Client: My target is the HicB-like antitoxin domain-containing protein from candidate-phyla bacteria, and my binder is a nanobody.

Target sequence: MQLNLTSQIWKEGKMYVSYNPELDISTCGRTLNEAKKNLKEAIEAFLEEAEKMGTLKQILKESGFVLEKRKWQAPEFLGWERIPIAI

Starting nanobody: DVQLVESGGGLVHPGGSLRLSCAASGRTFLLSVMGWFRQAPGKDREFVAAIRWVLGTTYYADSVQGRFTISRDNDKNSVYLQMNSLKPEDTAVYYCAAAYSARGIRQPEFYQYWGRGTQVTVSS

Folding the sequences together gives this model.
């Protein structure tokens, strides 16, 4: 089974933060590449452990995933944008 | 894998304060959430407080809002629970927990790692 999941990355001070909105998983790293690697590893560990614990189906359903023909589909990704806000 | 060790429990009078600590070791850089749950005798484990490890957002059960404060120390890989204005109904074993995902942050079944617990007793 292969999932295509979103990685959002930004910098906070000296750390790079990486975030997966579909599963609400966040990690950080001291470099961009480290943050990306950590997020992928965290997602993989999460999926493995949730399956072992028997909670994976419940978490995926609560996260908006849909089971179609015995294959999980992530929420449909439609894009992103930056919205300017004056304050 | 991650190991969690709680400390700071004890006996205190009503209205008193305690500070719980949870030290994490192992691959802690993969975690999204650390938090505290508690279990009184004969009851289910209930959510107390949680903090998003990277994002810093905090969450509290209604019963402890305003009395308990969760915080983190990234350098020590530790989370703390400052418990003020303690009541007899706060008596429980307090467990530190950690999860890869913040989905279900208030639900104990979604946390992957647990400490052994520390007893908090609030009594005259």
């Amino acid at each position: 089974m292969q999932l295509n999941l979103t990685s959002q990355i930004w910098k906070e001070g000296k750390m790079y933060v990486s975030y997966n909105p579909e599963l609400d998983i966040s990690t950080c790293g001291r470099t961009l590449n480290e943050a990306k690697k950590n997020l992928k590893e965290a997602i993989e560990a999460f999926l493995e452990e949730a399956e072992k614990m028997g909670t994976l189906k419940q978490i995926l359903k609560e996260s908006g995933f849909v089971l179609e023909k015995r294959k999980w589909q992530a929420p449909e990704f439609l894009g992103w944008e930056r919205i300017p806000i004056a304050i | 894998d991650v190991q969690l060790v709680e400390s700071g429990g004890g006996l205190v009078h009503p209205g008193g304060s305690l500070r719980l600590s949870c030290a994490a070791s192992g691959r802690t850089f993969l975690l999204s959430v650390m938090g505290w749950f508690r279990q009184a005798p004969g009851k289910d484990r209930e959510f107390v407080a949680a903090i998003r490890w990277v994002l810093g957002t905090t969450y509290y059960a209604d019963s402890v809002q305003g009395r308990f404060t969760i915080s983190r120390d990234n350098d020590k890989n530790s989370v703390y629970l400052q418990m003020n204005s303690l009541k007899p109904e706060d008596t429980a074993v307090y467990y530190c927990a950690a999860a890869y995902s913040a989905r279900g942050i208030r639900q104990p079944e979604f946390y992957q790692y647990w400490g052994r617990g520390t007893q908090v007793t609030v009594s005259s």

What is the site like?

Consultant: It spans strands and helices. On the target, the strands offer backbone hydrogen bonds, Asp24 and the aromatic Trp10 and Tyr19, while the helices mix nonpolar Ala42, Ala45, Phe46 and Ile59 with acidic Glu41, Glu49 and Glu62. All structures and binding effects here are computed predictions rather than measurements. Numbering is sequential along each chain, without an antibody scheme. Mutations are always in the nanobody, and each step is compared with the parent, the best design so far.

Client: What happens with Arg27Tyr and Phe29Gly in CDR1, plus Glu109Tyr in CDR3?

Consultant: The combination ranks worse. Arg27 gives up its salt bridge to target Glu41, and glycine loses the contact Phe29 makes with target Asn38. Tyr109 gains contact with target Gln58 and Glu62, hydrogen bonding to the latter, but the binder's Arg103 loses several contacts. The losses seem to outweigh the gain, though no single mutation can be blamed.

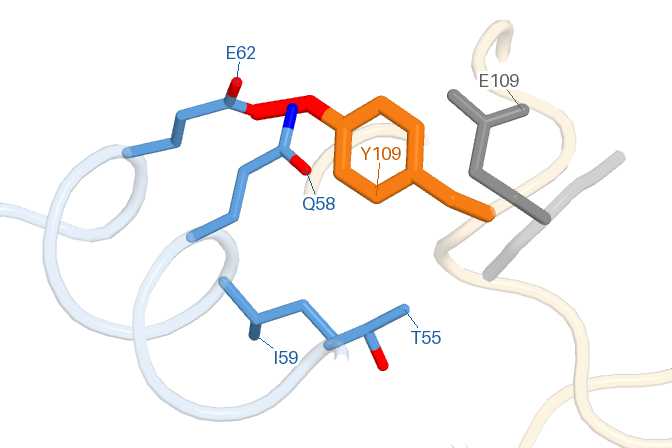
Glu109Tyr near target Gln58 and Glu62, with the old side chain gray, the new one orange and target residues blue. In every panel, a dashed line is a polar contact in that particular model; the text follows the consensus of the predictions, so the two can differ.

Client: And Ser101Tyr in CDR3?

Consultant: It is predicted to be severely damaging. Ser101 hydrogen bonds to the backbone of target Leu23 and nestles against Ile25 and Phe46. With tyrosine, no reliable binding arrangement emerges, perhaps because the ring cannot fit there.

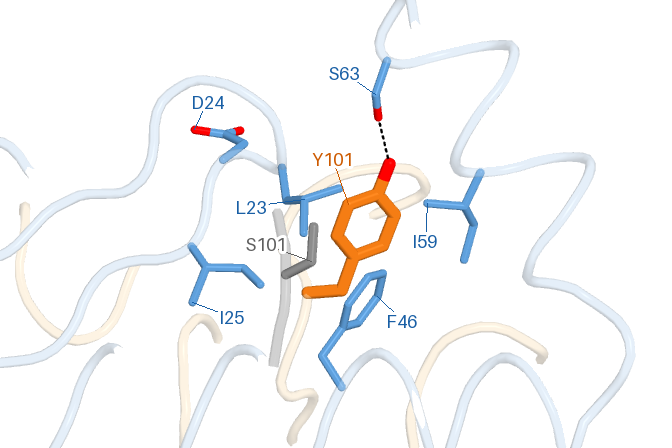
Ser101Tyr with target Leu23, Ile25 and Phe46.

Client: How about Ser32Gly in CDR1, with Phe110Ala and Gln112Arg in CDR3?

Consultant: Predicted affinity is lower. Glycine lacks the hydroxyl that Ser32 uses to bond to the backbone of target Ser26. Alanine abandons the helical patch Phe110 covers: target Thr55, Gln58, Ile59 and Glu62. Arg112 forms a salt bridge with target Glu49, as Arg103 now does with Glu62, but these apparently do not compensate.

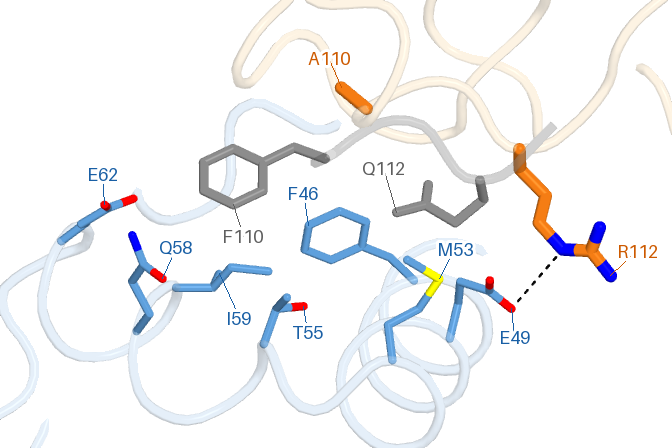
Phe110Ala and Gln112Arg with target Glu49, Thr55, Gln58, Ile59 and Glu62.

Client: What does Tyr100Lys do in CDR3?

Consultant: It is expected to hurt. Tyr100 lies against target Ala45, Phe46 and Glu49. Lysine still reaches Ala45 and Phe46 but makes no salt bridge with Glu49, so it probably brings an unpaired charge to a largely nonpolar spot.

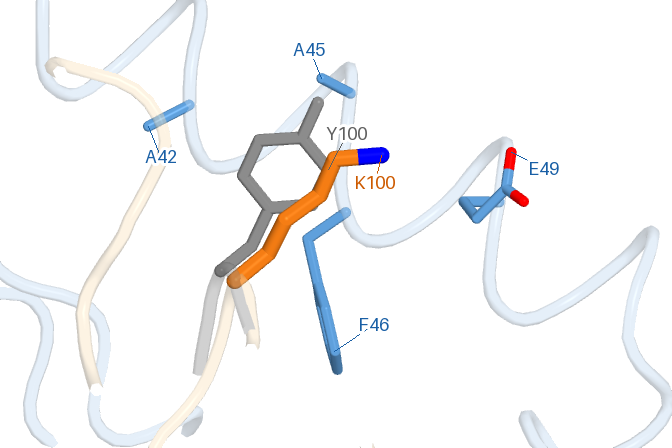
Tyr100Lys with target Ala45, Phe46 and Glu49.

Client: And Phe110Arg?

Consultant: That is predicted to be tolerated, with about the same rank, so the parent stays. Arginine covers less of the helix than phenylalanine, but keeps contact with target Ile59 and forms a salt bridge with Glu62. The charge pair plausibly offsets the lost packing.

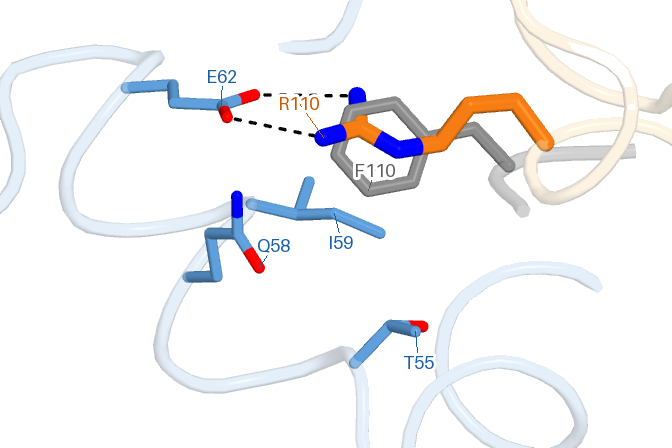
Phe110Arg with target Ile59 and Glu62.

Client: What about Phe29Leu?

Consultant: Predicted affinity is essentially unchanged, and the parent is kept. The ring's contact with target Asn38 goes, and leucine only grazes Thr27. That suggests the ring contributes little in this parent.

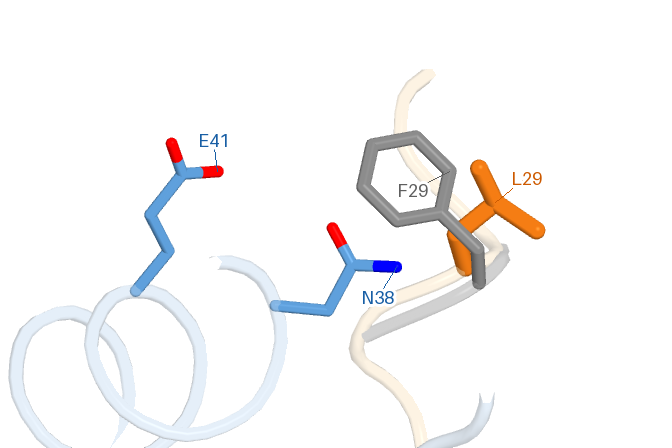
Phe29Leu with target Asn38 and Glu41.

Client: How does Ser101Leu fare?

Consultant: It ranks far worse, with no trustworthy model of the complex. Leucine might seem suited to target Ile25 and Phe46, but like tyrosine it is much larger than serine, and it cannot make the side-chain bond to the Leu23 backbone. The position probably needs something small and polar.

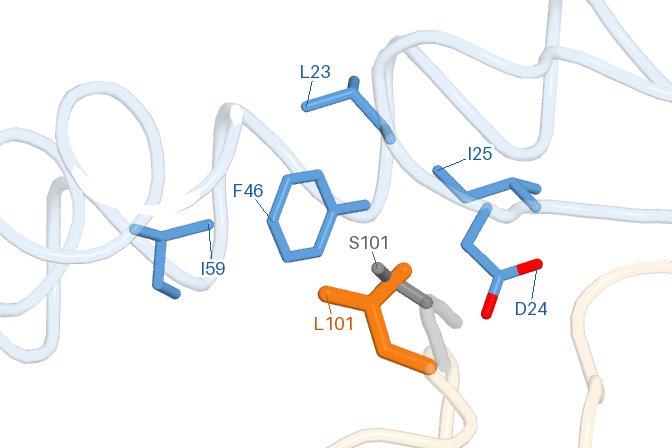
Ser101Leu with target Leu23, Ile25 and Phe46.

Client: What of Tyr100Asp?

Consultant: This is expected to hurt badly, and no dependable bound structure is found. A likely reason is that a short, negative side chain replaces the ring against target Ala45 and Phe46, where it would be costly to bury and could repel Glu49.

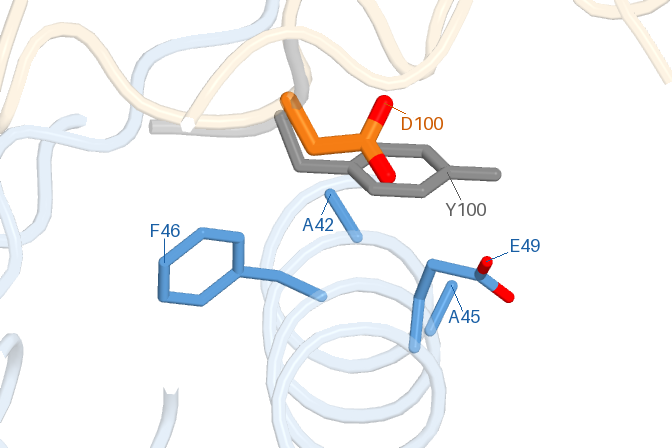
Tyr100Asp with target Ala45, Phe46 and Glu49.

Client: Suppose Val54Pro in CDR2 comes with Tyr100Asn and Ala102Gly in CDR3?

Consultant: Predicted affinity is far lower, and the binder's placement becomes uncertain. In the parent, Val54 rests on target Val17, Ser26, Thr27 and Cys28, while Ala102 pairs backbone to backbone with target Asp24. Proline could distort CDR2, glycine could loosen CDR3, and asparagine is polar for the patch at target Phe46. Their effects cannot be separated.

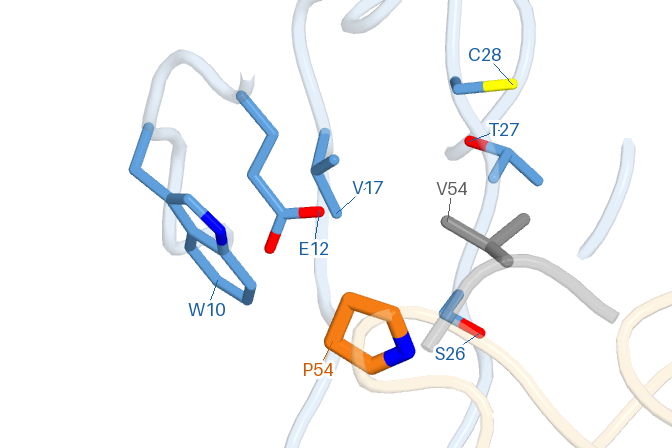
Val54Pro, with the variant laid onto the parent's pose, near target Val17, Ser26, Thr27 and Cys28.

Client: And Leu30Phe in CDR1, Val54Leu in CDR2 and Tyr111His in CDR3?

Consultant: Together they rank much worse. Phe30 keeps leucine's contacts with target Asn38, Glu41 and Ala42, and residue 111 only brushes target Met53 either way. Leu54 loses target Val17, and its neighbor Leu55 loses target Trp10 and Ser26. Extra bulk may unseat CDR2 from the strands, though that mutation is not isolated.

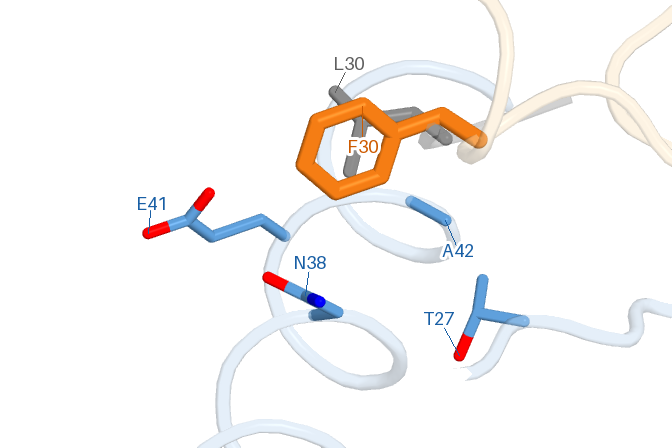
Leu30Phe with target Asn38, Glu41 and Ala42.

Client: What does Leu30Ile do alone?

Consultant: It is predicted to be strongly damaging. Isoleucine keeps target Ala42 but loses Asn38 and Glu41. Farther off, the binder's Phe110 and Gln112 lose target Gln58 and Met53, respectively. Since the two side chains are isomers, shape is the likely cause: branching next to the backbone may fit this helix poorly.

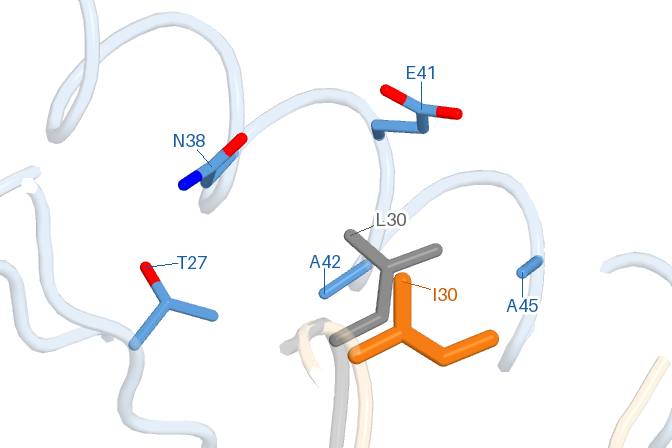
Leu30Ile with target Asn38, Glu41 and Ala42.

Client: And Tyr100Ala?

Consultant: It ranks worse. Alanine touches target Phe46 but no longer reaches Ala45 or Glu49. The binder's Leu30 picks up target Ala45, and Phe29 gains a backbone hydrogen bond to target Thr27, yet a methyl group seems too small to cover the patch.

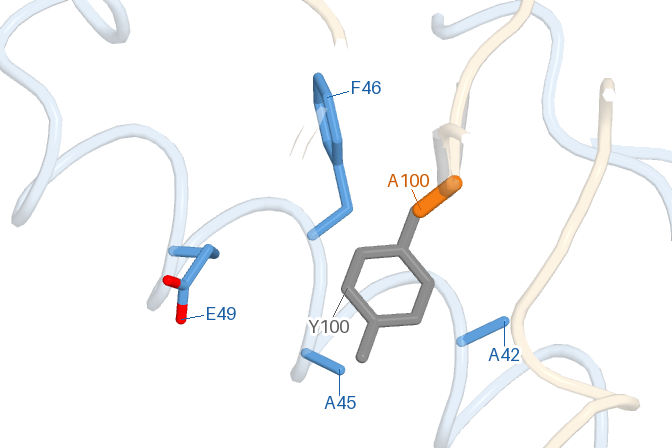
Tyr100Ala with target Ala45, Phe46 and Glu49.

Client: How about Arg27Tyr, Val54Glu and Glu109Phe?

Consultant: The set is expected to hurt greatly. Tyr27 replaces the salt bridge to target Glu41 with a hydrogen bond, and Phe109 gains contact with target Thr55, Gln58, Ile59 and Glu62. But Glu54 makes no lasting contact, Leu55 loses target Trp10 and Ser26, and Ser32 loses its bond to target Ser26. A charge in valine's place may pull the binder off the strands, although the other mutations could contribute.

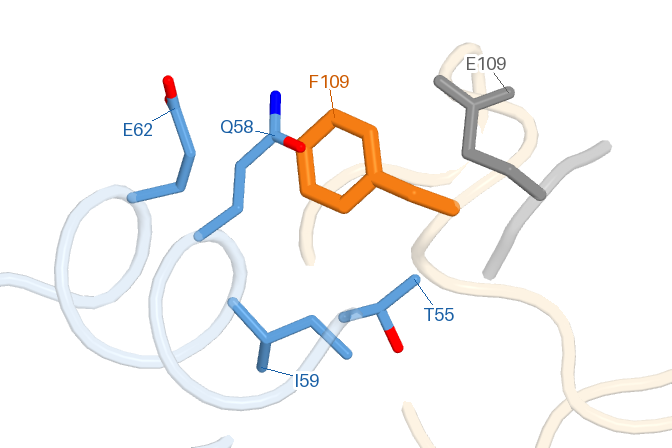
Glu109Phe with target Thr55, Gln58, Ile59 and Glu62.

Client: What happens with Leu31Ile in CDR1, plus Tyr100Leu and Arg103Ile in CDR3?

Consultant: Predicted affinity is higher, and this becomes the parent. Residue 31 only skims target Ser26, before and after. Leu100 keeps tyrosine's contacts with target Ala45, Phe46 and Glu49. Ile103 retains only target Leu23, shedding arginine's hydrogen bonds to Ser63 and the backbone of Pro21 and Glu22.

The binder's Phe29 gains a backbone bond to target Thr27, and Leu30 reaches target Ala45, but both also happen with Tyr100Ala, so they cannot alone explain the gain. Leucine may fill the patch better, or arginine may be costly to bury. None of the mutations can take sole credit.

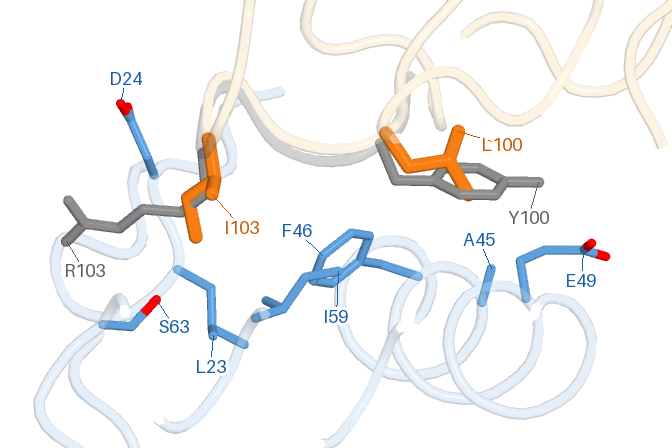
Arg103Ile and Tyr100Leu with target Leu23, Ala45, Phe46 and Glu49.

Client: From there, what about Leu100Met?

Consultant: It is predicted to be tolerated, with no clear gain, so leucine stays. Methionine touches the same target Ala45, Phe46 and Glu49, although the binder's Leu30 and Gln112 each lose some contact. Either medium-sized nonpolar side chain appears to suit the spot.

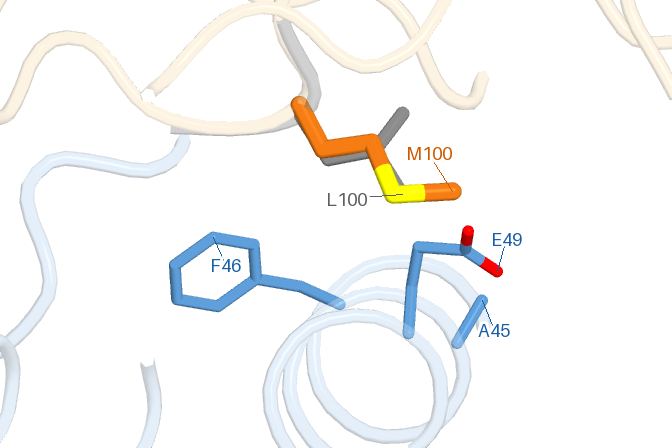
Leu100Met with target Ala45, Phe46 and Glu49.

Client: And Ile103Phe?

Consultant: It is predicted to be advantageous and is carried forward. Where isoleucine touches target Leu23, phenylalanine lies against Ile59 and Glu62, and the binder's Phe110 regains target Thr55. The ring probably helps by reaching the helix and covering nonpolar Ile59 alongside Phe110.

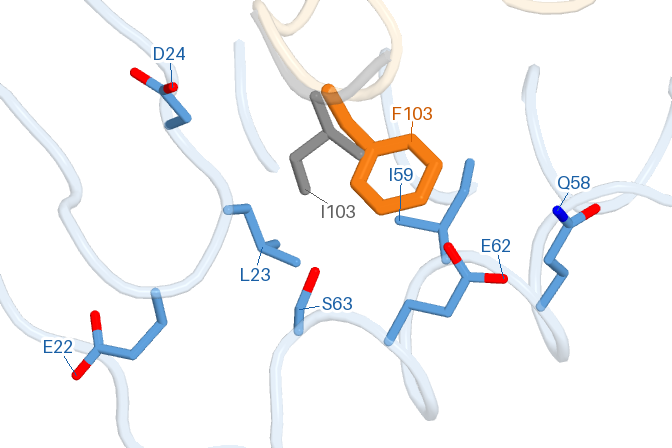
Ile103Phe with target Leu23, Ile59 and Glu62.

Client: What about Arg52Tyr and Leu55Gly in CDR2, with Leu100Tyr?

Consultant: That ranks far worse. The salt bridge from Arg52 to target Asp24 becomes a hydrogen bond, and glycine gives up Leu55's contacts with target Trp10, Tyr19 and Ser26. Tyr100 touches target Glu49 as well as Ala45 and Phe46, but Phe29 loses its backbone bond to target Thr27. A weakened CDR2 is a plausible cause, though tyrosine's return may contribute.

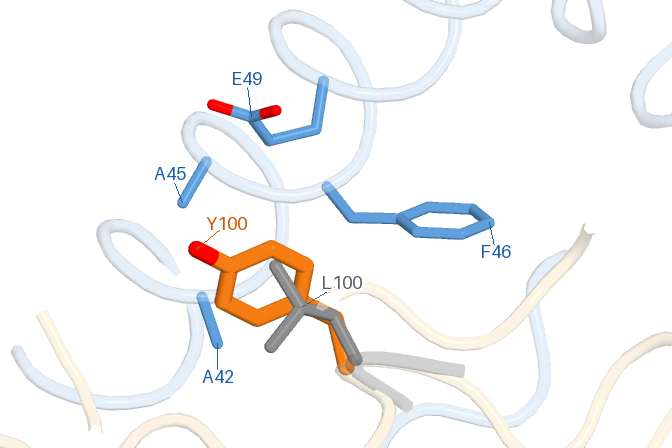
Leu100Tyr with target Ala45, Phe46 and Glu49.

Client: Which design is best overall?

Consultant: The one carrying Leu31Ile, Tyr100Leu and Arg103Phe. It ranks far better than the start, and its interface is predicted with confidence.

Final nanobody: DVQLVESGGGLVHPGGSLRLSCAASGRTFLISVMGWFRQAPGKDREFVAAIRWVLGTTYYADSVQGRFTISRDNDKNSVYLQMNSLKPEDTAVYYCAAALSAFGIRQPEFYQYWGRGTQVTVSS

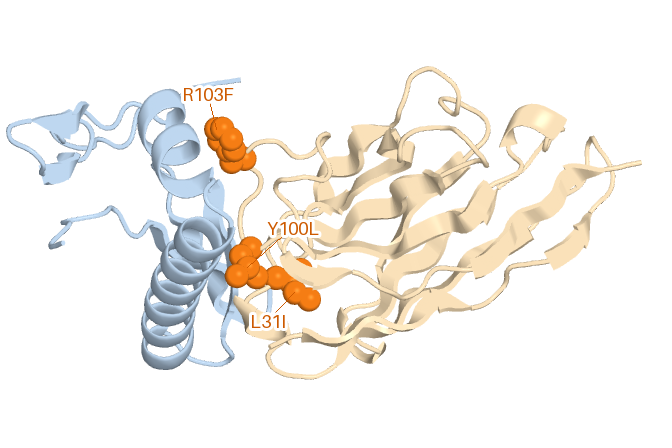
The whole final complex, with the target pale blue, the binder pale orange and side chains that differ from the start as orange spheres.

Client: So what does this target want from a binder?

Consultant: Against its helices, the predictions favor well-fitted nonpolar side chains: leucine at binder position 30 by target Ala42, leucine or methionine at 100 by Ala45 and Phe46, and phenylalanine at 103 by Ile59. Position 110 accepts phenylalanine, or arginine paired with target Glu62.

Along the strands, they favor keeping the binder's small Ser101, bonded to the backbone of target Leu23. They also support keeping Ser32 and Ala102 bonded to the target backbone, Arg52 paired with target Asp24, and Val54 and Leu55 on the strand surface, though those change only in combinations.

The predictions disfavor bulk at binder position 101, isoleucine at 30, and a charged or very small side chain at 100. They also caution against giving up CDR2's nonpolar contacts, even for new ones elsewhere.